Engineer: The target is a DUF2147 domain-containing protein from Hyphomicrobiales.

Target sequence: MNRRTSFLLAFPLAAAPGLAEASELAGVWARGDGKARVLVEQCGDDLCATNVWVRPGTRNERVGDTLVMDVDPVGPSRYEGRARDVRRGLTYSMEISLDGAAMETRGCILGKLICRSANWTSLN

Starting minibinder sequence: EPSKELREEVEKYLKILEKFFASFPEDLDPNITIEVGDDEIKMTVNDVVMRFRKNSSGGVTLTLKKEEV

The predicted pose of the binder on its target:
Amino acid sequence: MNRRTSFLLAFPLAAAPGLAEASELAGVWARGDGKARVLVEQCGDDLCATNVWVRPGTRNERVGDTLVMDVDPVGPSRYEGRARDVRRGLTYSMEISLDGAAMETRGCILGKLICRSANWTSLN
Amino acid sequence: EPSKELREEVEKYLKILEKFFASFPEDLDPNITIEVGDDEIKMTVNDVVMRFRKNSSGGVTLTLKKEEV
């Protein structure tokens, strides 16, 4: 019996925090101003929020607009990291909080001195 | 009149601000004011004061301060 000791630590796949992260952020979300709906899904090692609907007459958004988010859990239903607006070429800090079917996203620039927030409702 | 270097630095930050606020179209438009002097440009974005001053090495120093009321 000279097999290399295969240290097959069978990690239980169901308990990984990254898997929980992908599950609860994923799906279709409606922005509180009624102007956009996004699909959040895994894209490589990141999450992508892609506009799947934009209210007619909205001037600064397009279907297909994508925010690439590199965020990690920092607490229960809380995530922090960075987001990149693909079309505008801008990267900013991102904080995400979930509360049931509600999501709040907060983006900041300039050392988090200048911030904007959005509220979302799950359409799932 | 502010130097070319000072004006260019302010313009760089104005572009960053324009892109950022365009990424969050749920509004309030930010309140932005600009006060121009010979050695300093002060740009205020809501309650954040950005002071641009030309330094002695030819660059521009930016300071940021949040003003609470």
């Amino acid at each position: 019996m000279n097999r290399r000791t295969s240290f097959l630590l069978a990690f239980p796949l169901a308990a990984a925090p990254g898997l929980a992260e992908a599950s609860e952020l994923a799906g279709v979300w409606a922005r509180g101003d009624g102007k956009a709906r996004v699909l959040v899904e895994q894209c490589g090692d990141d999450l992508c929020a892609t506009n799947v609907w934009v209210r007619p007459g909205t001037r600064n958004e397009r279907v297909g607009d994508t925010l690439v988010m590199d965020v990690d859990p920092v607490g229960p239903s809380r995530y922090e990291g960075r987001a990149r607006d693909v079309r505008r070429g801008l990267t900013y800090s991102m904080e995400i909080s979930l509360d049931g079917a509600a999501m709040e996203t907060r983006g900041c620039i300039l050392g988090k001195l200048i911030c904007r927030s959005a509220n979302w409702t799950s359409l799932n | 009149e502010p130097s070319k270097e000072l004006r260019e630095e302010v313009e760089k930050y104005l572009k960053i601000l324009e892109k950022f606020f365009a990424s969050f179209p749920e509004d309030l438009d930010p309140n932005i004011t600009i006060e121009v002097g010979d050695d300093e440009i002060k740009m205020t974005v809501n309650d954040v004061v950005m002071r641009f001053r030309k330094n002695s090495s030819g660059g521009v120093t930016l300071t940021l301060k949040k003003e609470e009321v």

Analyst: Every structure and binding effect here is a computed prediction, not a measurement.

Engineer: Binder S23, in the first helix, hydrogen-bonds to target D85. What does S to W at position 23 do?

Analyst: Predicted binding is weaker, so the starting design remains the parent, the design we build on. Tryptophan reaches target L67 but gives up the D85 bond, probably a poor trade. Binder E26 also leaves target D33.

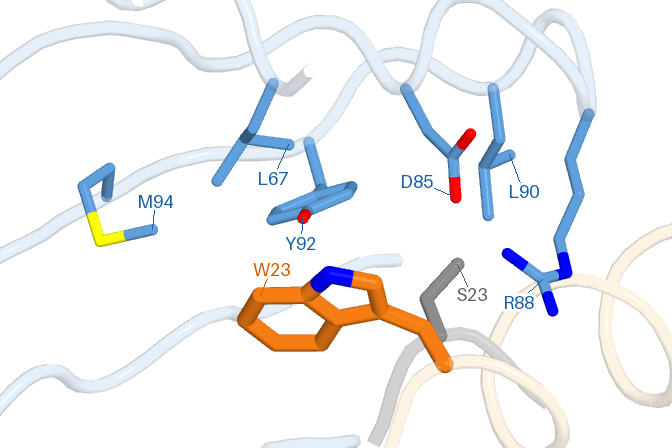
S to W at position 23, with the old side chain gray, the new one orange, and target residues including L67 and D85 blue. Each close-up shows one of several predicted models, with close polar atoms joined by dashes; a bond that most other predictions lack is treated as absent in the text.

Engineer: And L to P at position 17, where leucine rests against target I114?

Analyst: That is predicted to be strongly deleterious. No reliable binding pose emerges, plausibly because proline disrupts the helix.

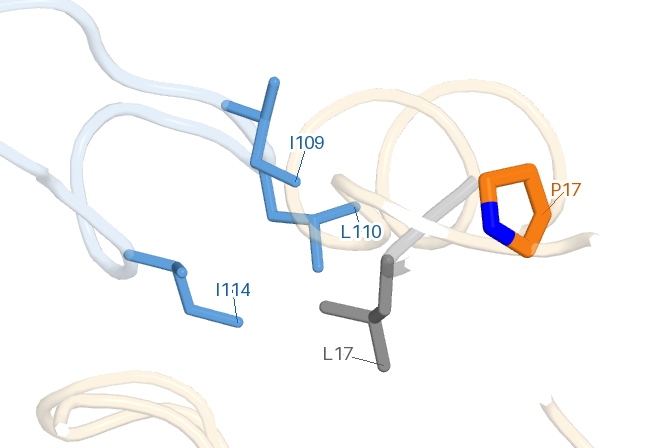
L to P at position 17, overlaid on the parent's pose, near target I109, L110 and I114.

Engineer: Binder F21 touches target I114 and R116, while binder V48, on a strand, touches target L113 and I114. What about F to R at position 21 with V to M at position 48?

Analyst: Predicted binding is much weaker, and the binder's placement becomes uncertain. Arginine may repel target R116, or methionine may crowd the hydrophobic patch, but their effects can't be separated.

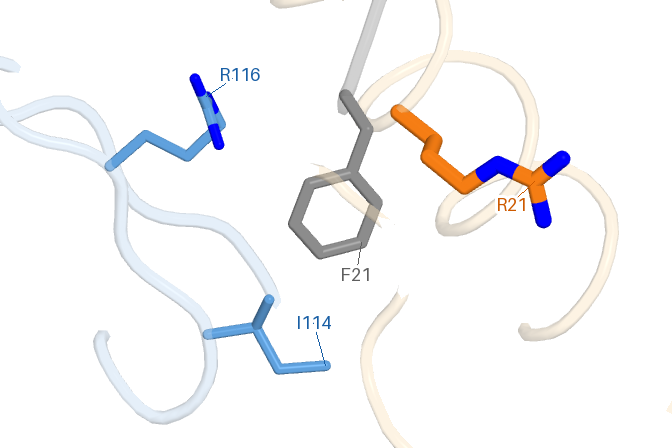
F to R at position 21, with target I114 and R116.

Engineer: Binder F20 sits among target L90, Y92, G107 to I109, and I114 to R116. How does F to Q at position 20 fare?

Analyst: It is predicted to be highly deleterious. There is no dependable pose, though a polar amide presumably fills this largely nonpolar pocket poorly.

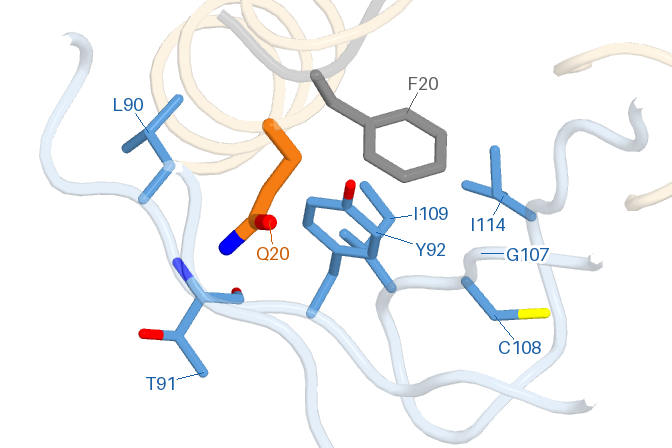
F to Q at position 20, among target L90, Y92, I109 and I114.

Engineer: Binder K19 grazes target R88 and L90, and the backbone of binder loop residue L28 hydrogen-bonds to target R116. What of K to Y at position 19 with L to F at position 28?

Analyst: Predicted binding is far weaker. Tyrosine lies against R88 and L90, and phenylalanine against R116, but the backbone bond disappears. Either ring might disturb the fit.

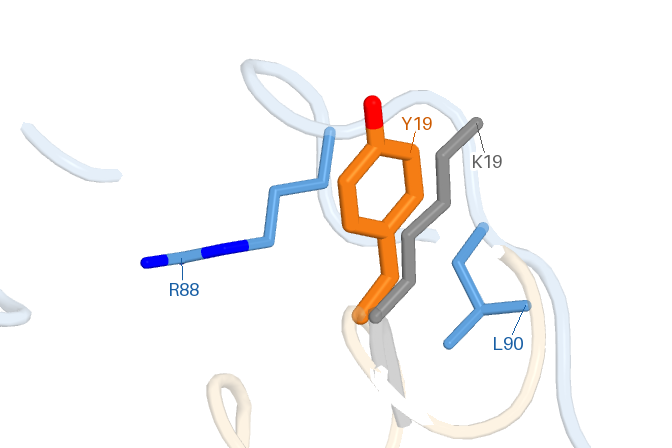
K to Y at position 19, beside target R88 and L90.

Engineer: What about F to Y at position 20, in the pocket, with S to T at position 23, the partner of target D85?

Analyst: The pair is predicted to be deleterious. Tyrosine keeps most pocket contacts and hydrogen-bonds to the backbone of target G107 and R116, but loses Y92. Threonine only brushes target D85 and R88. Either loss could outweigh the new bonds.

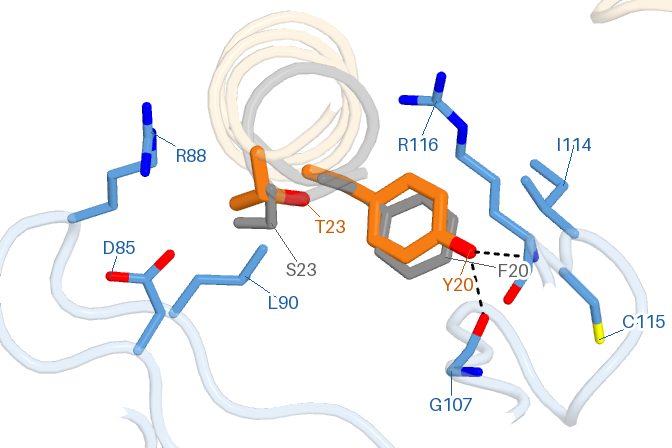
F to Y at position 20 and S to T at position 23, with target D85, R88, G107 and R116.

Engineer: And F to I at position 20, replacing that same pocket ring?

Analyst: Predicted binding is much weaker, with no trustworthy pose. Hydrophobicity alone seems insufficient, and the pocket probably needs the ring's size and flat shape.

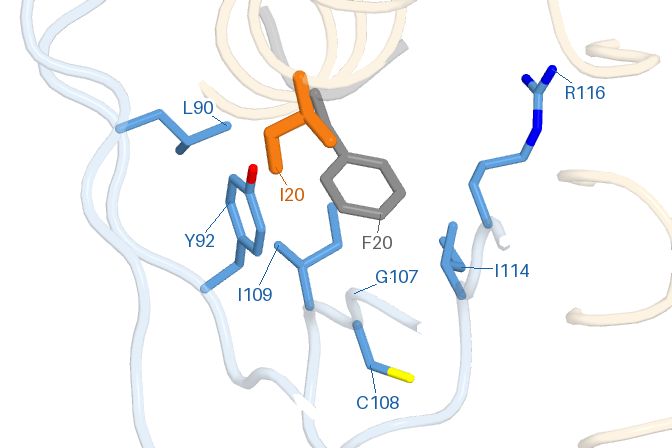
F to I at position 20, overlaid on the parent's pose, among target Y92, I109 and I114.

Engineer: Binder F21 contacts target I114 and R116, and binder strand residue M50 contacts target L110. What about F to L at position 21 with M to R at position 50?

Analyst: Together they are predicted to be strongly deleterious. The complex can't be modelled with confidence. A charge beside L110 or the missing ring could be responsible.

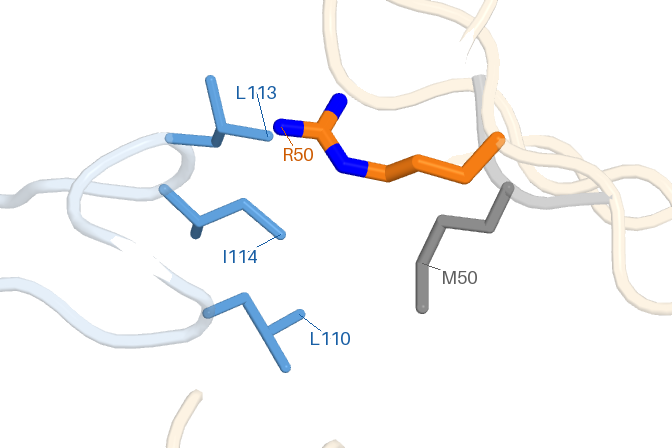
M to R at position 50, overlaid on the parent's pose, near target L110, L113 and I114.

Engineer: Back at the serine bonded to target D85, what does S to D at position 23 give?

Analyst: Weaker predicted binding. Aspartate loses that bond and only skims target E61, suggesting repulsion from these acidic residues. Binder F24 also loses target G107, and binder E26 loses target D33.

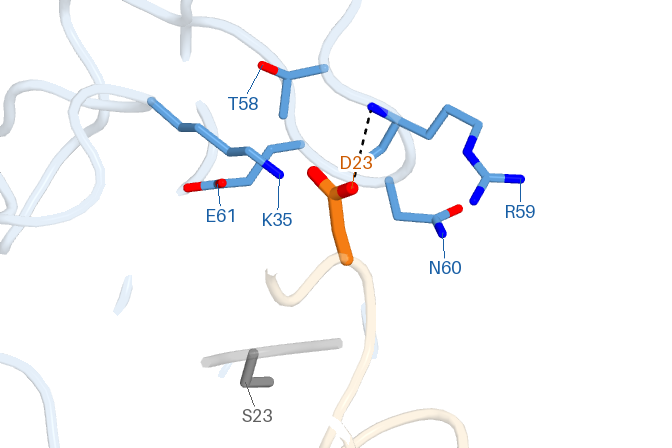
S to D at position 23, with the parent overlaid on the new pose, near target K35, N60 and E61.

Engineer: Binder L28 has its backbone bond to target R116, and binder strand residue L64 touches target L113. How about L to F at position 28 with L to K at position 64?

Analyst: This variant is predicted to be deleterious. Lysine still touches L113, and binder A22 gains a backbone bond to target R88. Phenylalanine again trades the R116 bond for packing, which makes it a suspect, though neither variant isolates it.

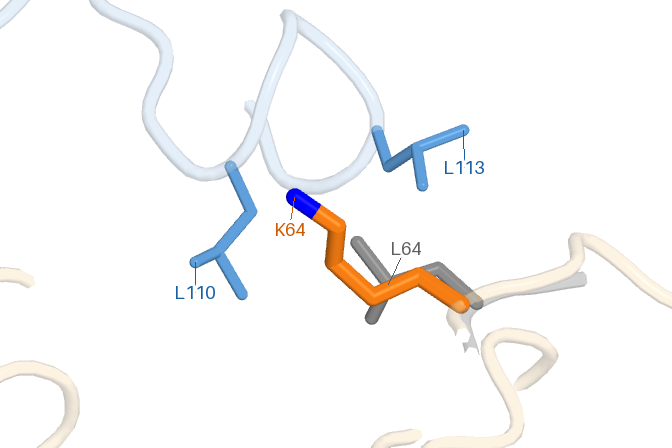
L to K at position 64, beside target L110 and L113.

Engineer: What about K to G at position 19, where the helix lysine lightly touches target R88 and L90?

Analyst: Predicted binding is stronger, and this variant becomes the parent. Glycine makes the same marginal contacts, and binder E26 leaves target D33, so the contacts don't explain the gain. Removing bulk or positive charge near R88 may help.

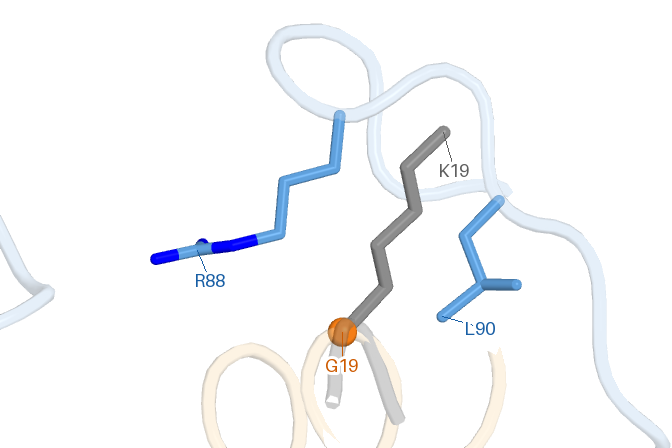
K to G at position 19, beside target R88 and L90.

Engineer: Binder F24 now lies against target Y92, T105 to G107, and R116 to A118, with a backbone bond to R116. What does F to H at position 24 do?

Analyst: It is predicted to be deleterious. Histidine retains only packing with Y92 and R116, and binder S23 loses its bond to target D85. The smaller, more polar ring probably covers this surface less well.

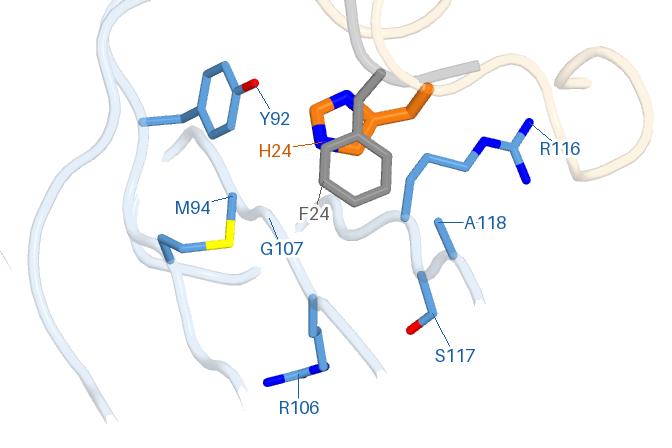
F to H at position 24, with target Y92, G107 and R116.

Engineer: And F to D at position 24, starting from those same contacts?

Analyst: Predicted binding is far weaker. Aspartate touches only target R116, binder S23 switches its bond from target D85 to R116, and binder L28 loses its backbone bond. The site appears to prefer a broad nonpolar side chain, despite the nearby arginine.

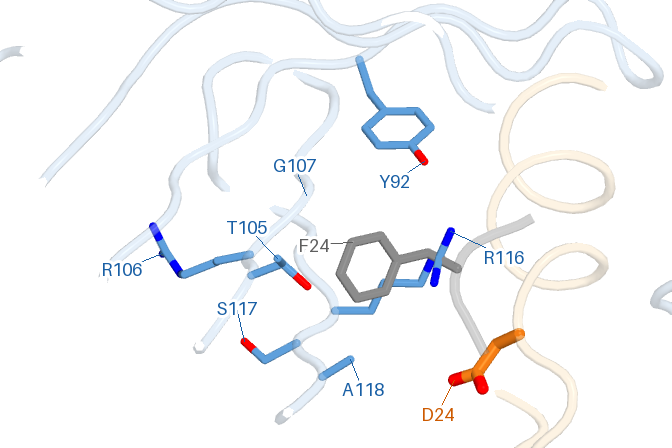
F to D at position 24, with target Y92, T105 and R116.

Engineer: Binder A22 rests on target N60. What about A to G at position 22?

Analyst: The mutation is predicted to be strongly deleterious. Glycine scarcely reaches target N60 and R88. Alanine's methyl group likely supports both packing and helix stability.

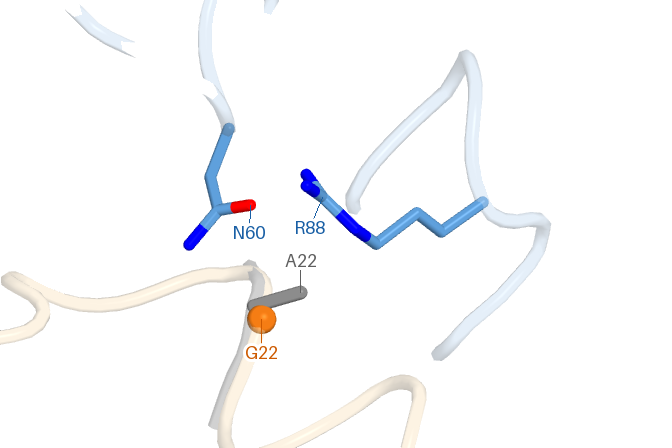
A to G at position 22, near target N60 and R88.

Engineer: Binder S23 hydrogen-bonds to target D85 and Y92, while binder loop residue N46 has no consistent contact. What of S to W at position 23 with N to D at position 46?

Analyst: The pair is predicted to be beneficial, and both join the parent. Tryptophan lies across target D65, T66 and L67 and hydrogen-bonds to D85, while aspartate forms a salt bridge with target R116. Binder I16 takes over target L90 from binder F20, and binder F21 leaves target I114. The binder backbone gains bonds to target Y92 and R31.

Tryptophan alone was predicted to be deleterious in the starting design, so context seems to matter. Binder G19 or D46 may help it settle, or D46 may supply the gain itself.

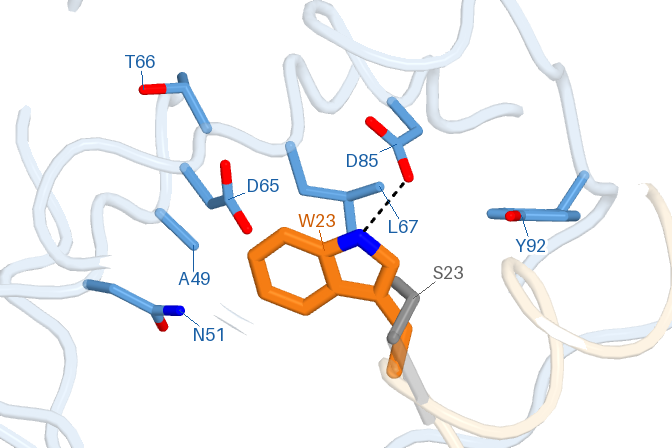
S to W at position 23, with the parent overlaid on the new pose, near target D65, T66, L67 and D85.

Engineer: Binder F21 now touches just target R116. What does F to D at position 21 do?

Analyst: Predicted binding is weaker. Aspartate forms a salt bridge with R116, but that arginine loses its bridge to binder E26 and its bonds to the backbone of binder F24 and P25. The new pairing apparently displaces a better network.

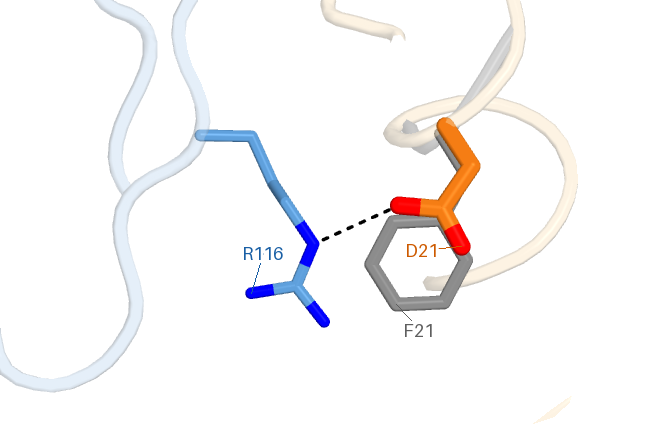
F to D at position 21, beside target R116.

Engineer: Binder Y13 touches target L110. In the binder loop, E26 forms a salt bridge with target R116 and hydrogen-bonds to the backbone of target S117. What about Y to V at position 13 with E to R at position 26?

Analyst: That is predicted to be highly deleterious. Valine makes no lasting contact, and arginine merely lies against R116. Binder F24 and P25 lose their bonds to R116, and binder I16 leaves target L90. Lost packing and charge reversal could both contribute.

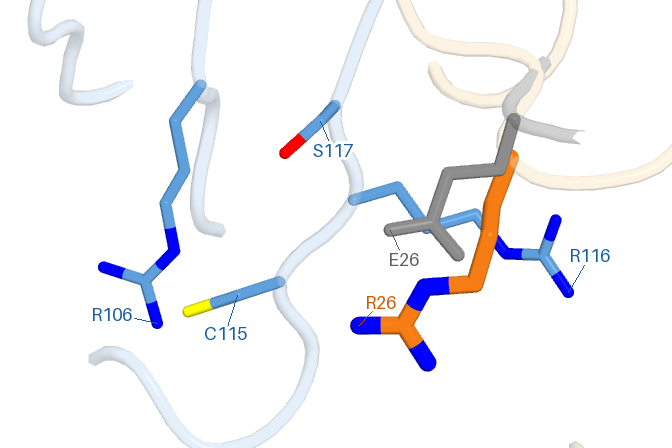
E to R at position 26, near target R106, R116 and S117.

Engineer: And E to Y at position 26, replacing that same partner of target R116 and S117?

Analyst: Predicted binding is weaker. Tyrosine keeps the backbone-to-backbone bond with S117, but the salt bridge and side-chain hydrogen bond go, as does binder P25's bond to R116. The carboxylate probably matters.

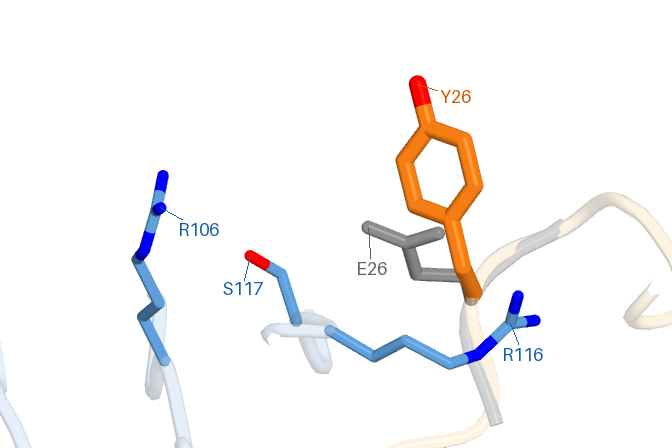
E to Y at position 26, near target R106, R116 and S117.

Engineer: Binder loop residue P25 touches target R31, and its backbone bonds to target R116. What about P to G at position 25?

Analyst: It is predicted to be beneficial and is carried forward. Glycine's backbone bonds to target K35 instead. Binder W23 gains contact with target Y92 and takes over the backbone bond to R31 from binder A22. Binder F24 shifts from target M94 and T105 to A118. A more flexible loop may permit this adjustment.

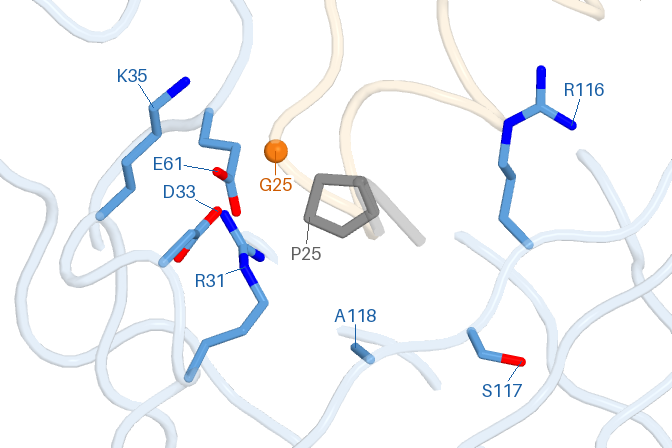
P to G at position 25, with target R31, K35 and R116.

Engineer: Which design is best overall?

Analyst: The one carrying K to G at position 19, S to W at position 23, P to G at position 25 and N to D at position 46. Its predicted binding is much stronger than the starting design's, and its interface is modelled with confidence.

Final sequence: EPSKELREEVEKYLKILEGFFAWFGEDLDPNITIEVGDDEIKMTVDDVVMRFRKNSSGGVTLTLKKEEV

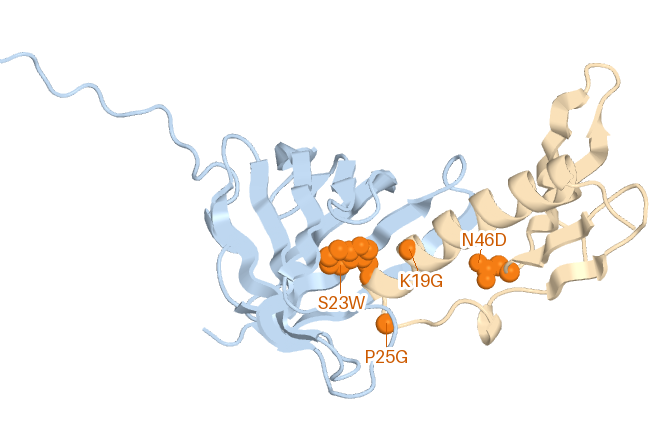
The final complex, with the target pale blue, the binder pale orange, and side chains that differ from the start as orange spheres.

Engineer: What does this target want from a binder?

Analyst: The predictions favor a helix with phenylalanines at positions 20 and 24 and alanine at 22, plus glycine at 19 and at loop position 25. They favor acidic loop residues at 26 and 46 around target R116, and tryptophan at 23 bonded to target D85, though only as seen alongside binder G19 and D46. Hydrophobic binder residues at 13, 48, 50 and 64 cover target L110 and L113 and seem worth keeping, although that evidence comes from paired mutations.

They disfavor proline at binder position 17, replacing the rings at 20 or 24, trimming 22 to glycine, aspartate at 21 or 23, and losing the acid at 26.